The binder covered a surface of the lipoyl-binding domain of glycine cleavage system H protein from Myxococcus xanthus made up of the N-terminal strand, the short helix after it, a second strand and nearby loops. All structures and binding effects described here were computed, and experiments would be needed to confirm them.

Target sequence: SVVVGVTQHAQESLGDVVYVELPKVGSTVTEGKQFGVIESTKAVSELYSPLTGKVVKVNDGLSDNPSTVNTDPYGAGWIVEIE

Starting design, a 94-residue minibinder: SFRALFVRVKTKADRKKIIAAFKKNGQKDLDDSNLKSDPPDLKDLPYAIFRLDGNYHILLNVSDKSDKEVRKLADAGHAALPGVTILWILEANN

A model of the two together, with the target as the first chain:
């Protein structure tokens, strides 16, 4: 399986993240298709999947603390795990 | 372990621009003259570039690069296309 998140520069460009729309655990994401959304104070950015697979985990902590994407994009700010 | 960067761009012009930036900043073997329809296991490839629904998808295998080199690549991509969203992908094993 793989974990996916945004880079440091992506979170800087997005601005303060206020909401993250995540796929359902058990659903399939498809390479090149939208699987989620990041909403910030500046903009709404669609997330497109880099690969096809089954969503095995989502970062539920982002529902209460979406700014974790800004503060720790490579760690606690992860988004989905795909099998 | 496997590491990658992923970016999606809408136009051929943007594809050429961001690929040029990546080549100049450590991914010099990147070649967009032959677009793939379906990347196989990227672990065996240095990169994959493909087109889907009119959009260009670029995956860079950065498994052998240092954190500094990966940051330099991501910085270059963002500088070439401000507002682009670049994703990291990390193998979740062990």
């Amino acid at each position: 399986s793989v974990v996916v998140g945004v880079t440091q520069h992506a979170q800087e460009s997005l601005g303060d993240v206020v909401y993250v729309e995540l796929p359902k655990v058990g659903s399939t994401v498809t390479e090149g298709k939208q699987f989620g959304v990041i909403e910030s104070t500046k903009a709404v950015s669609e997330l497109y999947s880099p690969l096809t697979g089954k969503v095995v985990k989502v970062n539920d902590g982002l529902s209460d603390n979406p700014s974790t994407v800004n503060t720790d994009p490579y760690g606690a700010g992860w988004i989905v795990e795909i099998e | 372990s496997f590491r990658a960067l992923f970016v999606r761009v809408k136009t051929k012009a943007d594809r050429k621009k961001i690929i040029a930036a990546f080549k100049k900043n450590g991914q010099k073997d990147l070649d967009d003259s032959n677009l793939k329809s379906d990347p196989p296991d990227l672990k065996d490839l240095p990169y994959a570039i493909f087109r889907l629904d009119g959009n260009y998808h670029i995956l860079l295998n950065v498994s052998d690069k240092s954190d500094k080199e990966v940051r330099k690549l991501a910085d270059a991509g963002h500088a070439a296309l401000p507002g682009v969203t670049i994703l990291w992908i990390l193998e979740a094993n062990n």

In the starting design, the binder's fourth strand and its flanking loops paired with the target's N-terminal segment. Binder I86, W88, L90 and A92 formed backbone hydrogen bonds with target T7, G5, V3 and S1, respectively. The binder's second helix met target H9, while its other strands and loops covered target E31 to K33 and Y48 to P50. Each mutant carried substitutions in the binder and was compared with the best design so far, from which it was made.

I89->T, in the fourth strand, was predicted to leave binding about the same. Isoleucine had rested against target V2 and P50, whereas the smaller, more polar threonine reached only V2. Both are beta-branched and suit a strand, which may explain the tolerance. The starting design was retained.

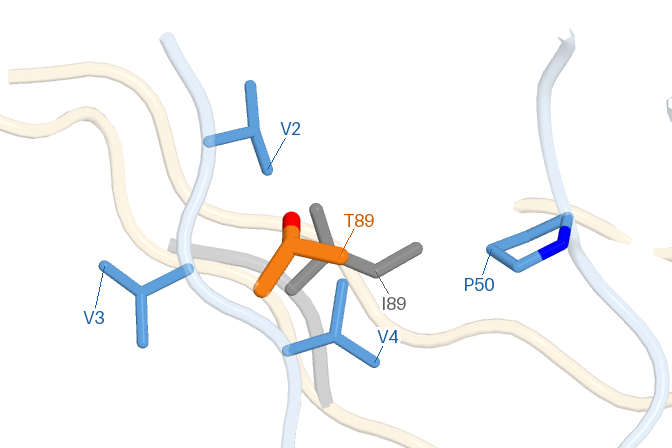
I89->T beside target V2, V3, V4 and P50, with the old side chain in gray, the new one in orange and target residues in blue. In every panel, a dashed line is a polar contact in that particular model; the text goes by what most predictions agree on, which may be fewer bonds.

The combination of F6->A, R51->V and W88->F was predicted to impair binding and was set aside. F6, in the first strand, had covered target Y48, S49 and P50, while R51, in the second, had no consistent partner. W88 had lain against target V3 through T7, P73, Y74 and W78. Phenylalanine is smaller and lacks the indole hydrogen-bond donor, a plausible cost, but the mutant could not be placed reliably and the three effects were inseparable.

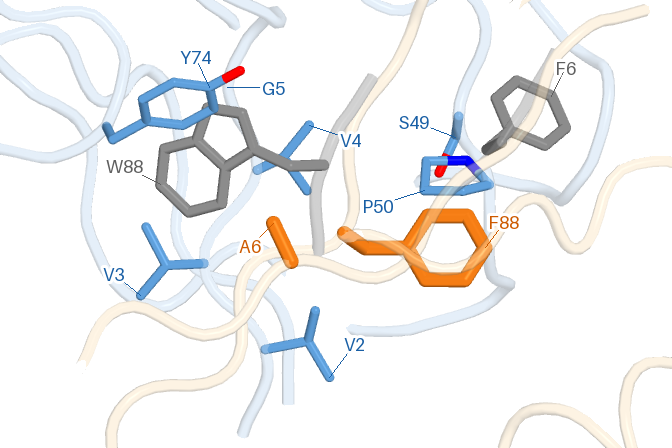
W88->F and F6->A with target V2, V3, V4, G5, S49, P50 and Y74.

A92->L, in the loop after the fourth strand, was predicted to impair binding severely. Alanine had closed the strand pairing through a backbone hydrogen bond with target S1. Leucine may have crowded this end of the interface, although no dependable complex emerged to show it. Alanine was kept.

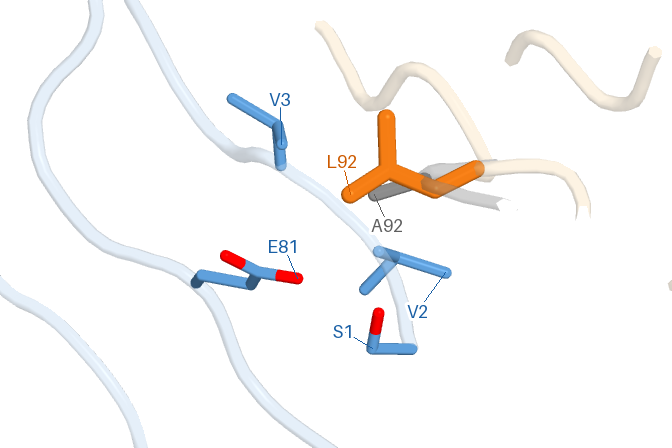
A92->L near target S1, V2, V3 and E81.

The loop substitution D38->N was also predicted to impair binding greatly and was dropped. D38 had made no stable contact with the target, yet replacing its carboxylate with a neutral amide left the binder's placement uncertain. The contacts did not explain this result.

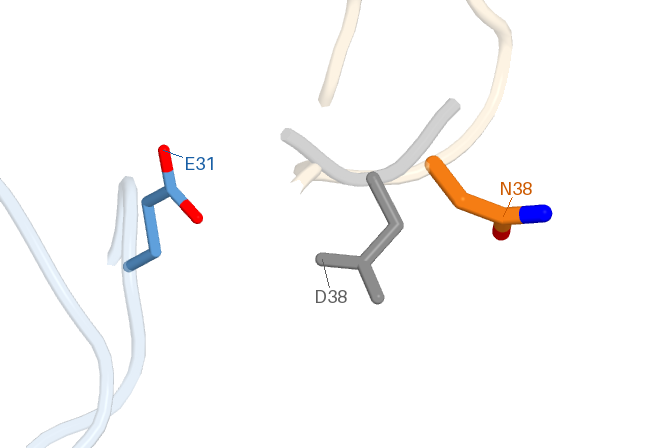
D38->N shown with target E31.

F50->Y, in the second strand, was predicted to improve binding. The ring still lay against target E31, and the residue now hydrogen-bonded to it as well, suggesting that a hydroxyl suited this polar loop. Contacts of binder F6 with target S49 and binder H57 with target G32 were lost. This mutant became the best design so far.

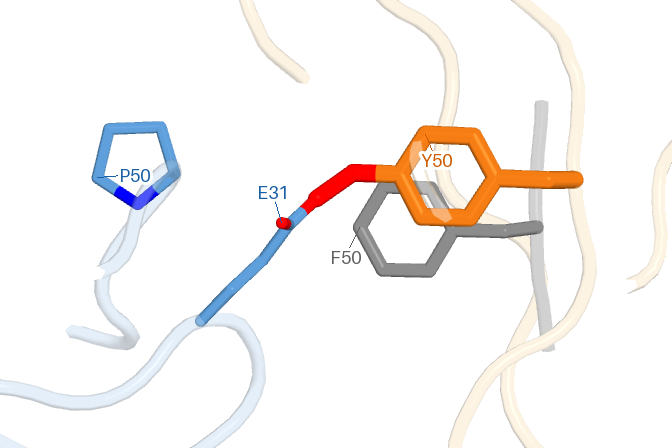
F50->Y with target E31 and P50.

Together, D75->P, L90->V and E91->I were predicted to impair binding sharply, and the mutant, which had no well-defined bound position, was discarded. D75, in the second helix, had hydrogen-bonded to target H9. In the fourth strand, L90 had paired with target V3 and E91 had only grazed target S1 and V2. Proline lacks a backbone NH and may have disrupted the helix, but it was not tested alone.

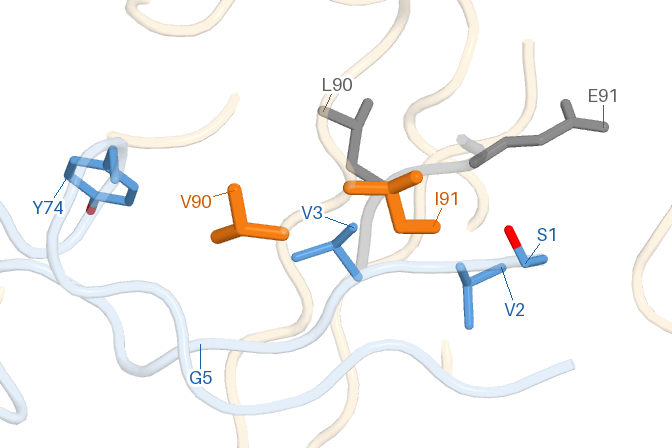
L90->V and E91->I, superposed on the earlier design's pose, with target S1, V2, V3, G5 and Y74.

For the loop substitution D53->E, predicted binding was essentially unchanged. Glutamate preserved the salt bridge to target K33 and also leaned against that lysine. Either acid appeared able to supply the complementary charge, and aspartate stayed.

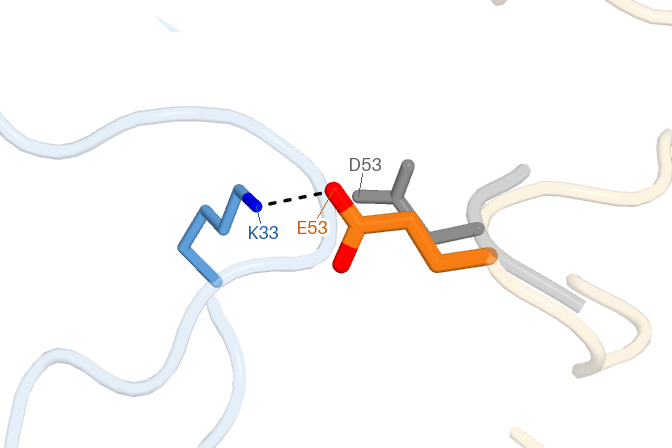
D53->E next to target K33.

A mutant carrying P39->H, L52->K and I89->Y was predicted to impair binding severely and was not pursued. Loop residue P39 and second-strand residue L52 had both touched target E31, while I89 had contacted target V2 and P50. No reliable complex was obtained. A bulky tyrosine within the strand pairing or a lysine near target K33 could have interfered, but no single cause could be assigned.

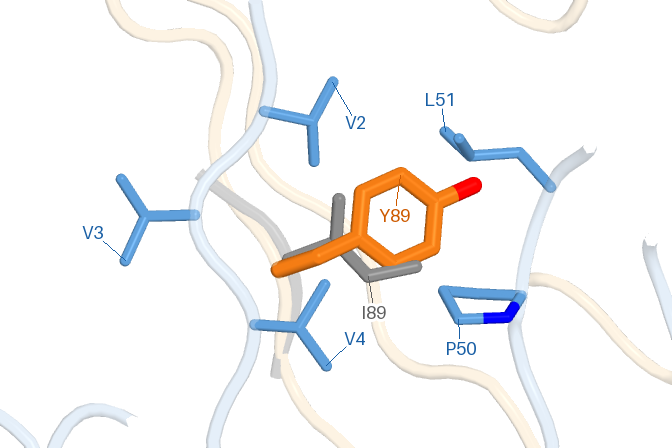
I89->Y with target V2, V3, V4, P50 and L51.

In the second helix, R71->K was predicted to impair binding. Arginine had lain against target Y74, whereas lysine only brushed target H9. Because the charge was conserved, the difference probably reflected arginine's reach and its flat guanidinium group, which associates well with aromatic rings. R71 was retained.

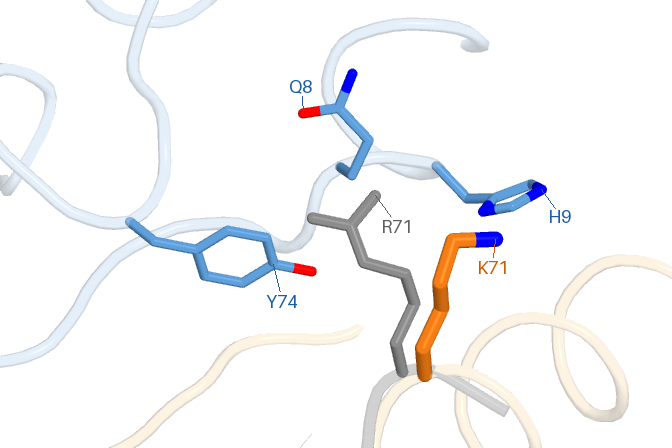
R71->K near target Q8, H9 and Y74.

In the first strand, R8->T was predicted to improve binding greatly. Both residues contacted target Y48, but their surroundings shifted. Binder F6 gained contact with target Y48 and S49, binder Y50 moved its hydrogen bond from target E31 to the backbone of G32, and binder L52 left E31. A short, strand-favoring side chain may have let the sheet settle more comfortably onto the target. T8 was carried forward with Y50.

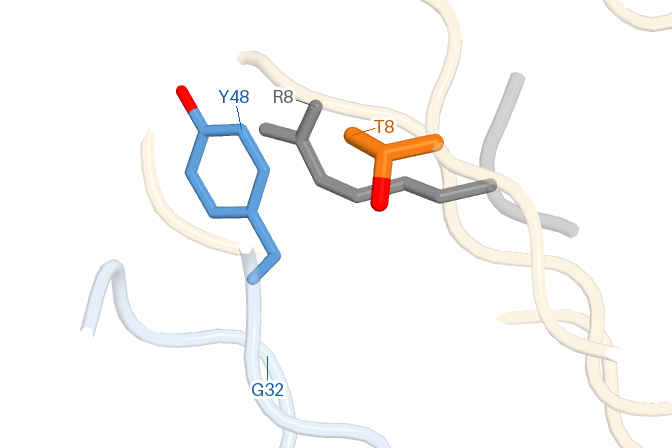
R8->T with target G32 and Y48.

The set F6->A, D75->L and L90->R was predicted to improve binding, giving a new best design so far. A6 gave up the aromatic contacts with target Y48 to P50 and only skimmed P50, which binder L59 now contacted. L75 lost the hydrogen bond to target H9 but still lay against it, and R90 preserved the backbone pairing with target V3. No one substitution could be credited, although the result showed that F6 was dispensable in this setting.

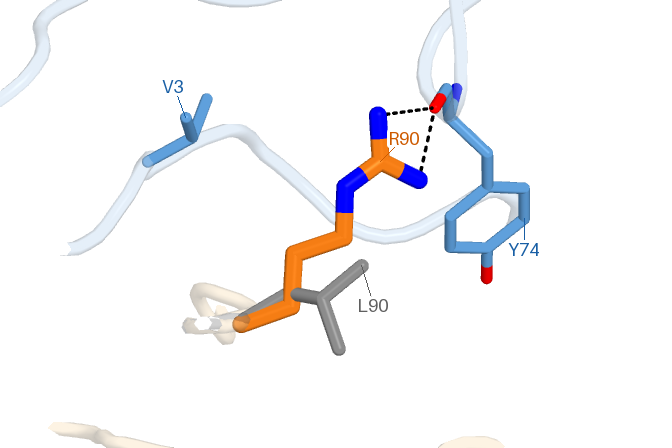
L90->R beside target V3 and Y74.

L87->H, in the fourth strand, was predicted to impair binding strongly. Leucine had fitted against target V4 and V6. Histidine kept V4 but exchanged V6 for L47, and binder K10 lost its hydrogen bond to target Y48. A rigid, polar ring was probably a poor match for this aliphatic patch, and leucine stayed.

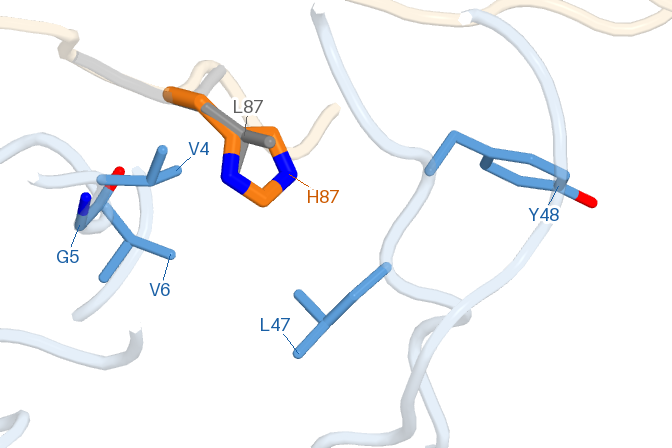
L87->H among target V4, G5, V6, L47 and Y48.

Combining L52->M, D53->N and H78->F was predicted to impair binding sharply, so none was kept. M52 held on to target G32 but not K33, and neutral N53 lost the salt bridge to K33. In the second helix, F78 touched target H9 and S13 but lacked histidine's hydrogen bonds to target T7 and the A10 backbone. Bonds from binder K10 to target Y48 and from the binder P82 backbone to target S13 also disappeared. The collective loss of polar contacts was a likely cause.

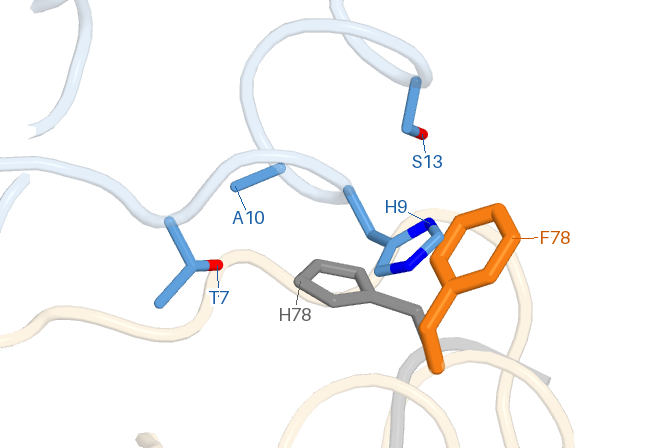
H78->F with target T7, H9, A10 and S13.

L5->V, W88->Y and R90->E were jointly predicted to impair binding greatly and were rejected. First-strand position 5 lost a marginal contact with target T7. Y88 and E90 maintained the strand pairing, and Y88 still hydrogen-bonded to the target P73 backbone. However, tyrosine lost tryptophan's packing with target V3, V4, P73 and W78 and its bond to the V6 backbone, while binder H78 lost its bond to target T7. Incomplete filling of the tryptophan site was a plausible but unisolated explanation.

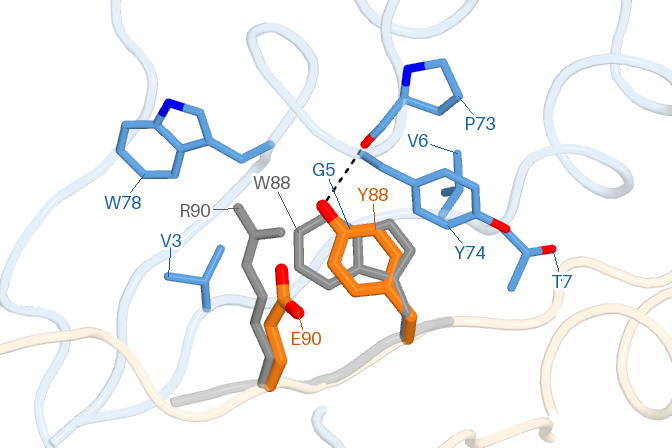
W88->Y and R90->E with target V3, G5, V6, T7, P73, Y74 and W78.

Y50->R was predicted to impair binding. Arginine formed a salt bridge with target E31 but gave up tyrosine's packing and hydrogen bond at target G32. Binder L52 shifted from G32 to E31, and the contacts of binder P39 with E31 and binder K10 with target Y48 were lost. The charge pair apparently did not compensate for the fit of the ring, and Y50 remained.

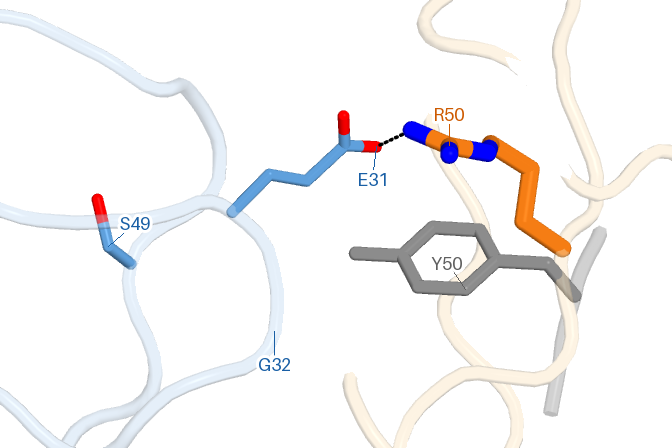
Y50->R near target E31, G32 and S49.

The mutant with P40->N, D53->E and R90->W was likewise predicted to impair binding and was set aside. Loop position 40 lost a glancing contact with target E31, E53 kept the salt bridge to target K33, and W90 kept the backbone bond to target V3. Binder F2 gained contact with target V2, but binder H78 lost its bond to target T7. Since D53->E alone had been neutral earlier, loss of the rigid proline or the change at position 90 seemed more likely responsible.

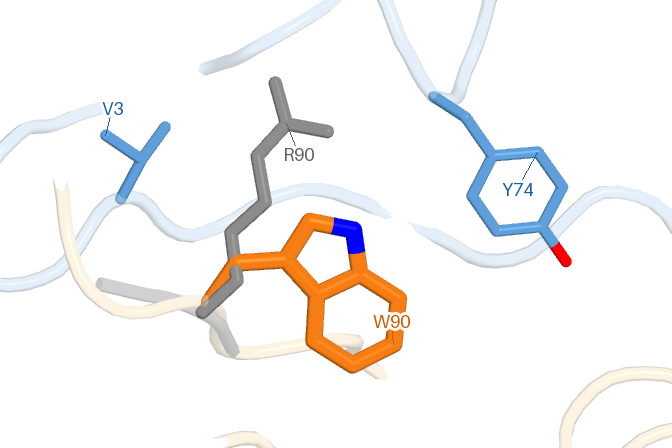
R90->W with target V3 and Y74.

T85->I, in the loop before the fourth strand, had little predicted effect on binding and was not adopted. A hydrogen bond to target S45 gave way to packing against target A10, L14 and S45. On this partly polar, partly hydrophobic surface, the two kinds of contact appeared roughly equivalent.

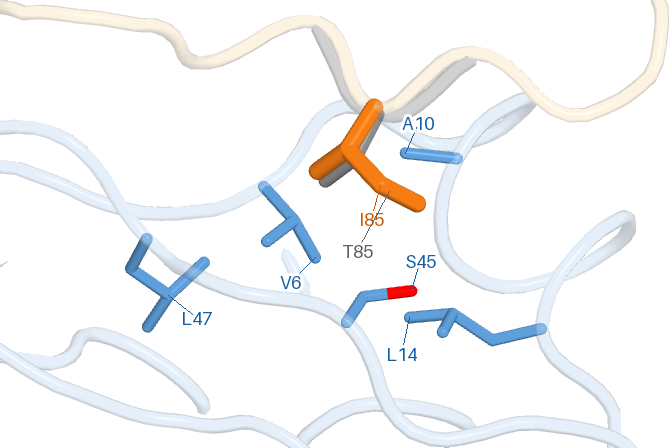
T85->I among target V6, A10, L14, S45 and L47.

L87->T was predicted to leave binding much as it was. Threonine touched target G5 in place of V4 and V6. Its tolerance suggested that histidine's shape, more than polarity alone, had been the difficulty at this position. Leucine was retained.

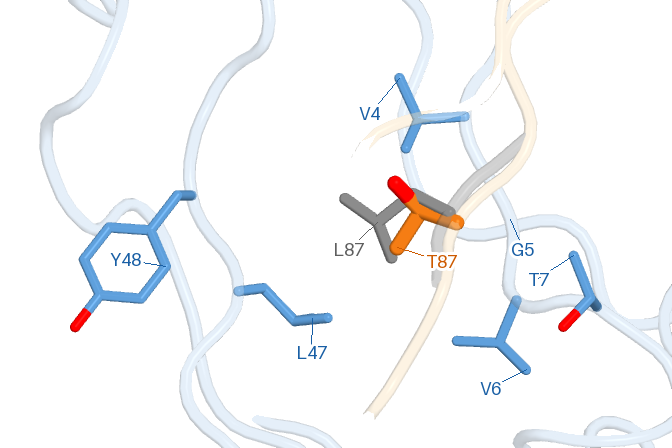
L87->T with target V4, G5, V6, T7, L47 and Y48.

The best design overall carried F6->A, R8->T, F50->Y, D75->L and L90->R. Together these were predicted to improve binding greatly over the starting design, and the interface was modelled with confidence.

Final sequence: SFRALAVTVKTKADRKKIIAAFKKNGQKDLDDSNLKSDPPDLKDLPYAIYRLDGNYHILLNVSDKSDKEVRKLALAGHAALPGVTILWIREANN

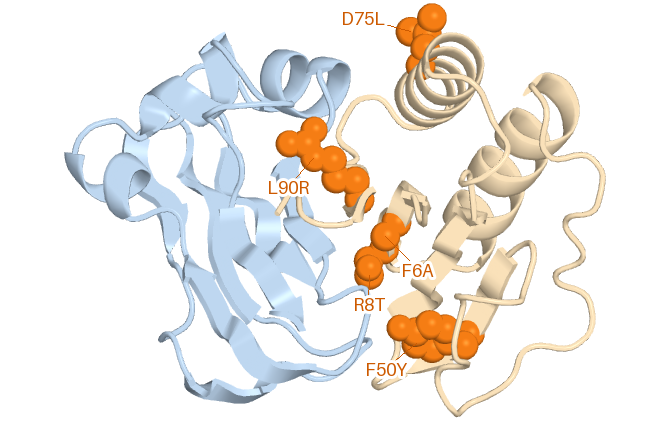
The whole final complex, with the target in pale blue, the binder in pale orange and side chains that differ from the start as orange spheres.

Overall, the predictions favored a binder that paired its backbone along target S1 to T7 and set a tryptophan at position 88 between that segment and target P73, Y74 and W78. Around it, they favored leucine or threonine at binder position 87, isoleucine or threonine at 89 and alanine at 92. Across the sheet, they preferred a compact threonine at 8 against target Y48 and a tyrosine at 50 against target E31 and G32. The favored design also offered an acid at 53 to target K33, a lysine at 10 to target E46 and Y48, and a hydrogen-bonding histidine at 78 to target T7 and A10. Binder A6, L75 and R90 were supported only as a group, and position 85 accepted either threonine or isoleucine.

The predictions argued against histidine at binder position 87, leucine at 92, arginine at 50, lysine at 71 and asparagine at 38. With less certainty, because the substitutions came in combinations, they also disfavored smaller aromatic rings at 88, proline within the second helix, and removal of the charge at 53 along with the hydrogen bonds at 78.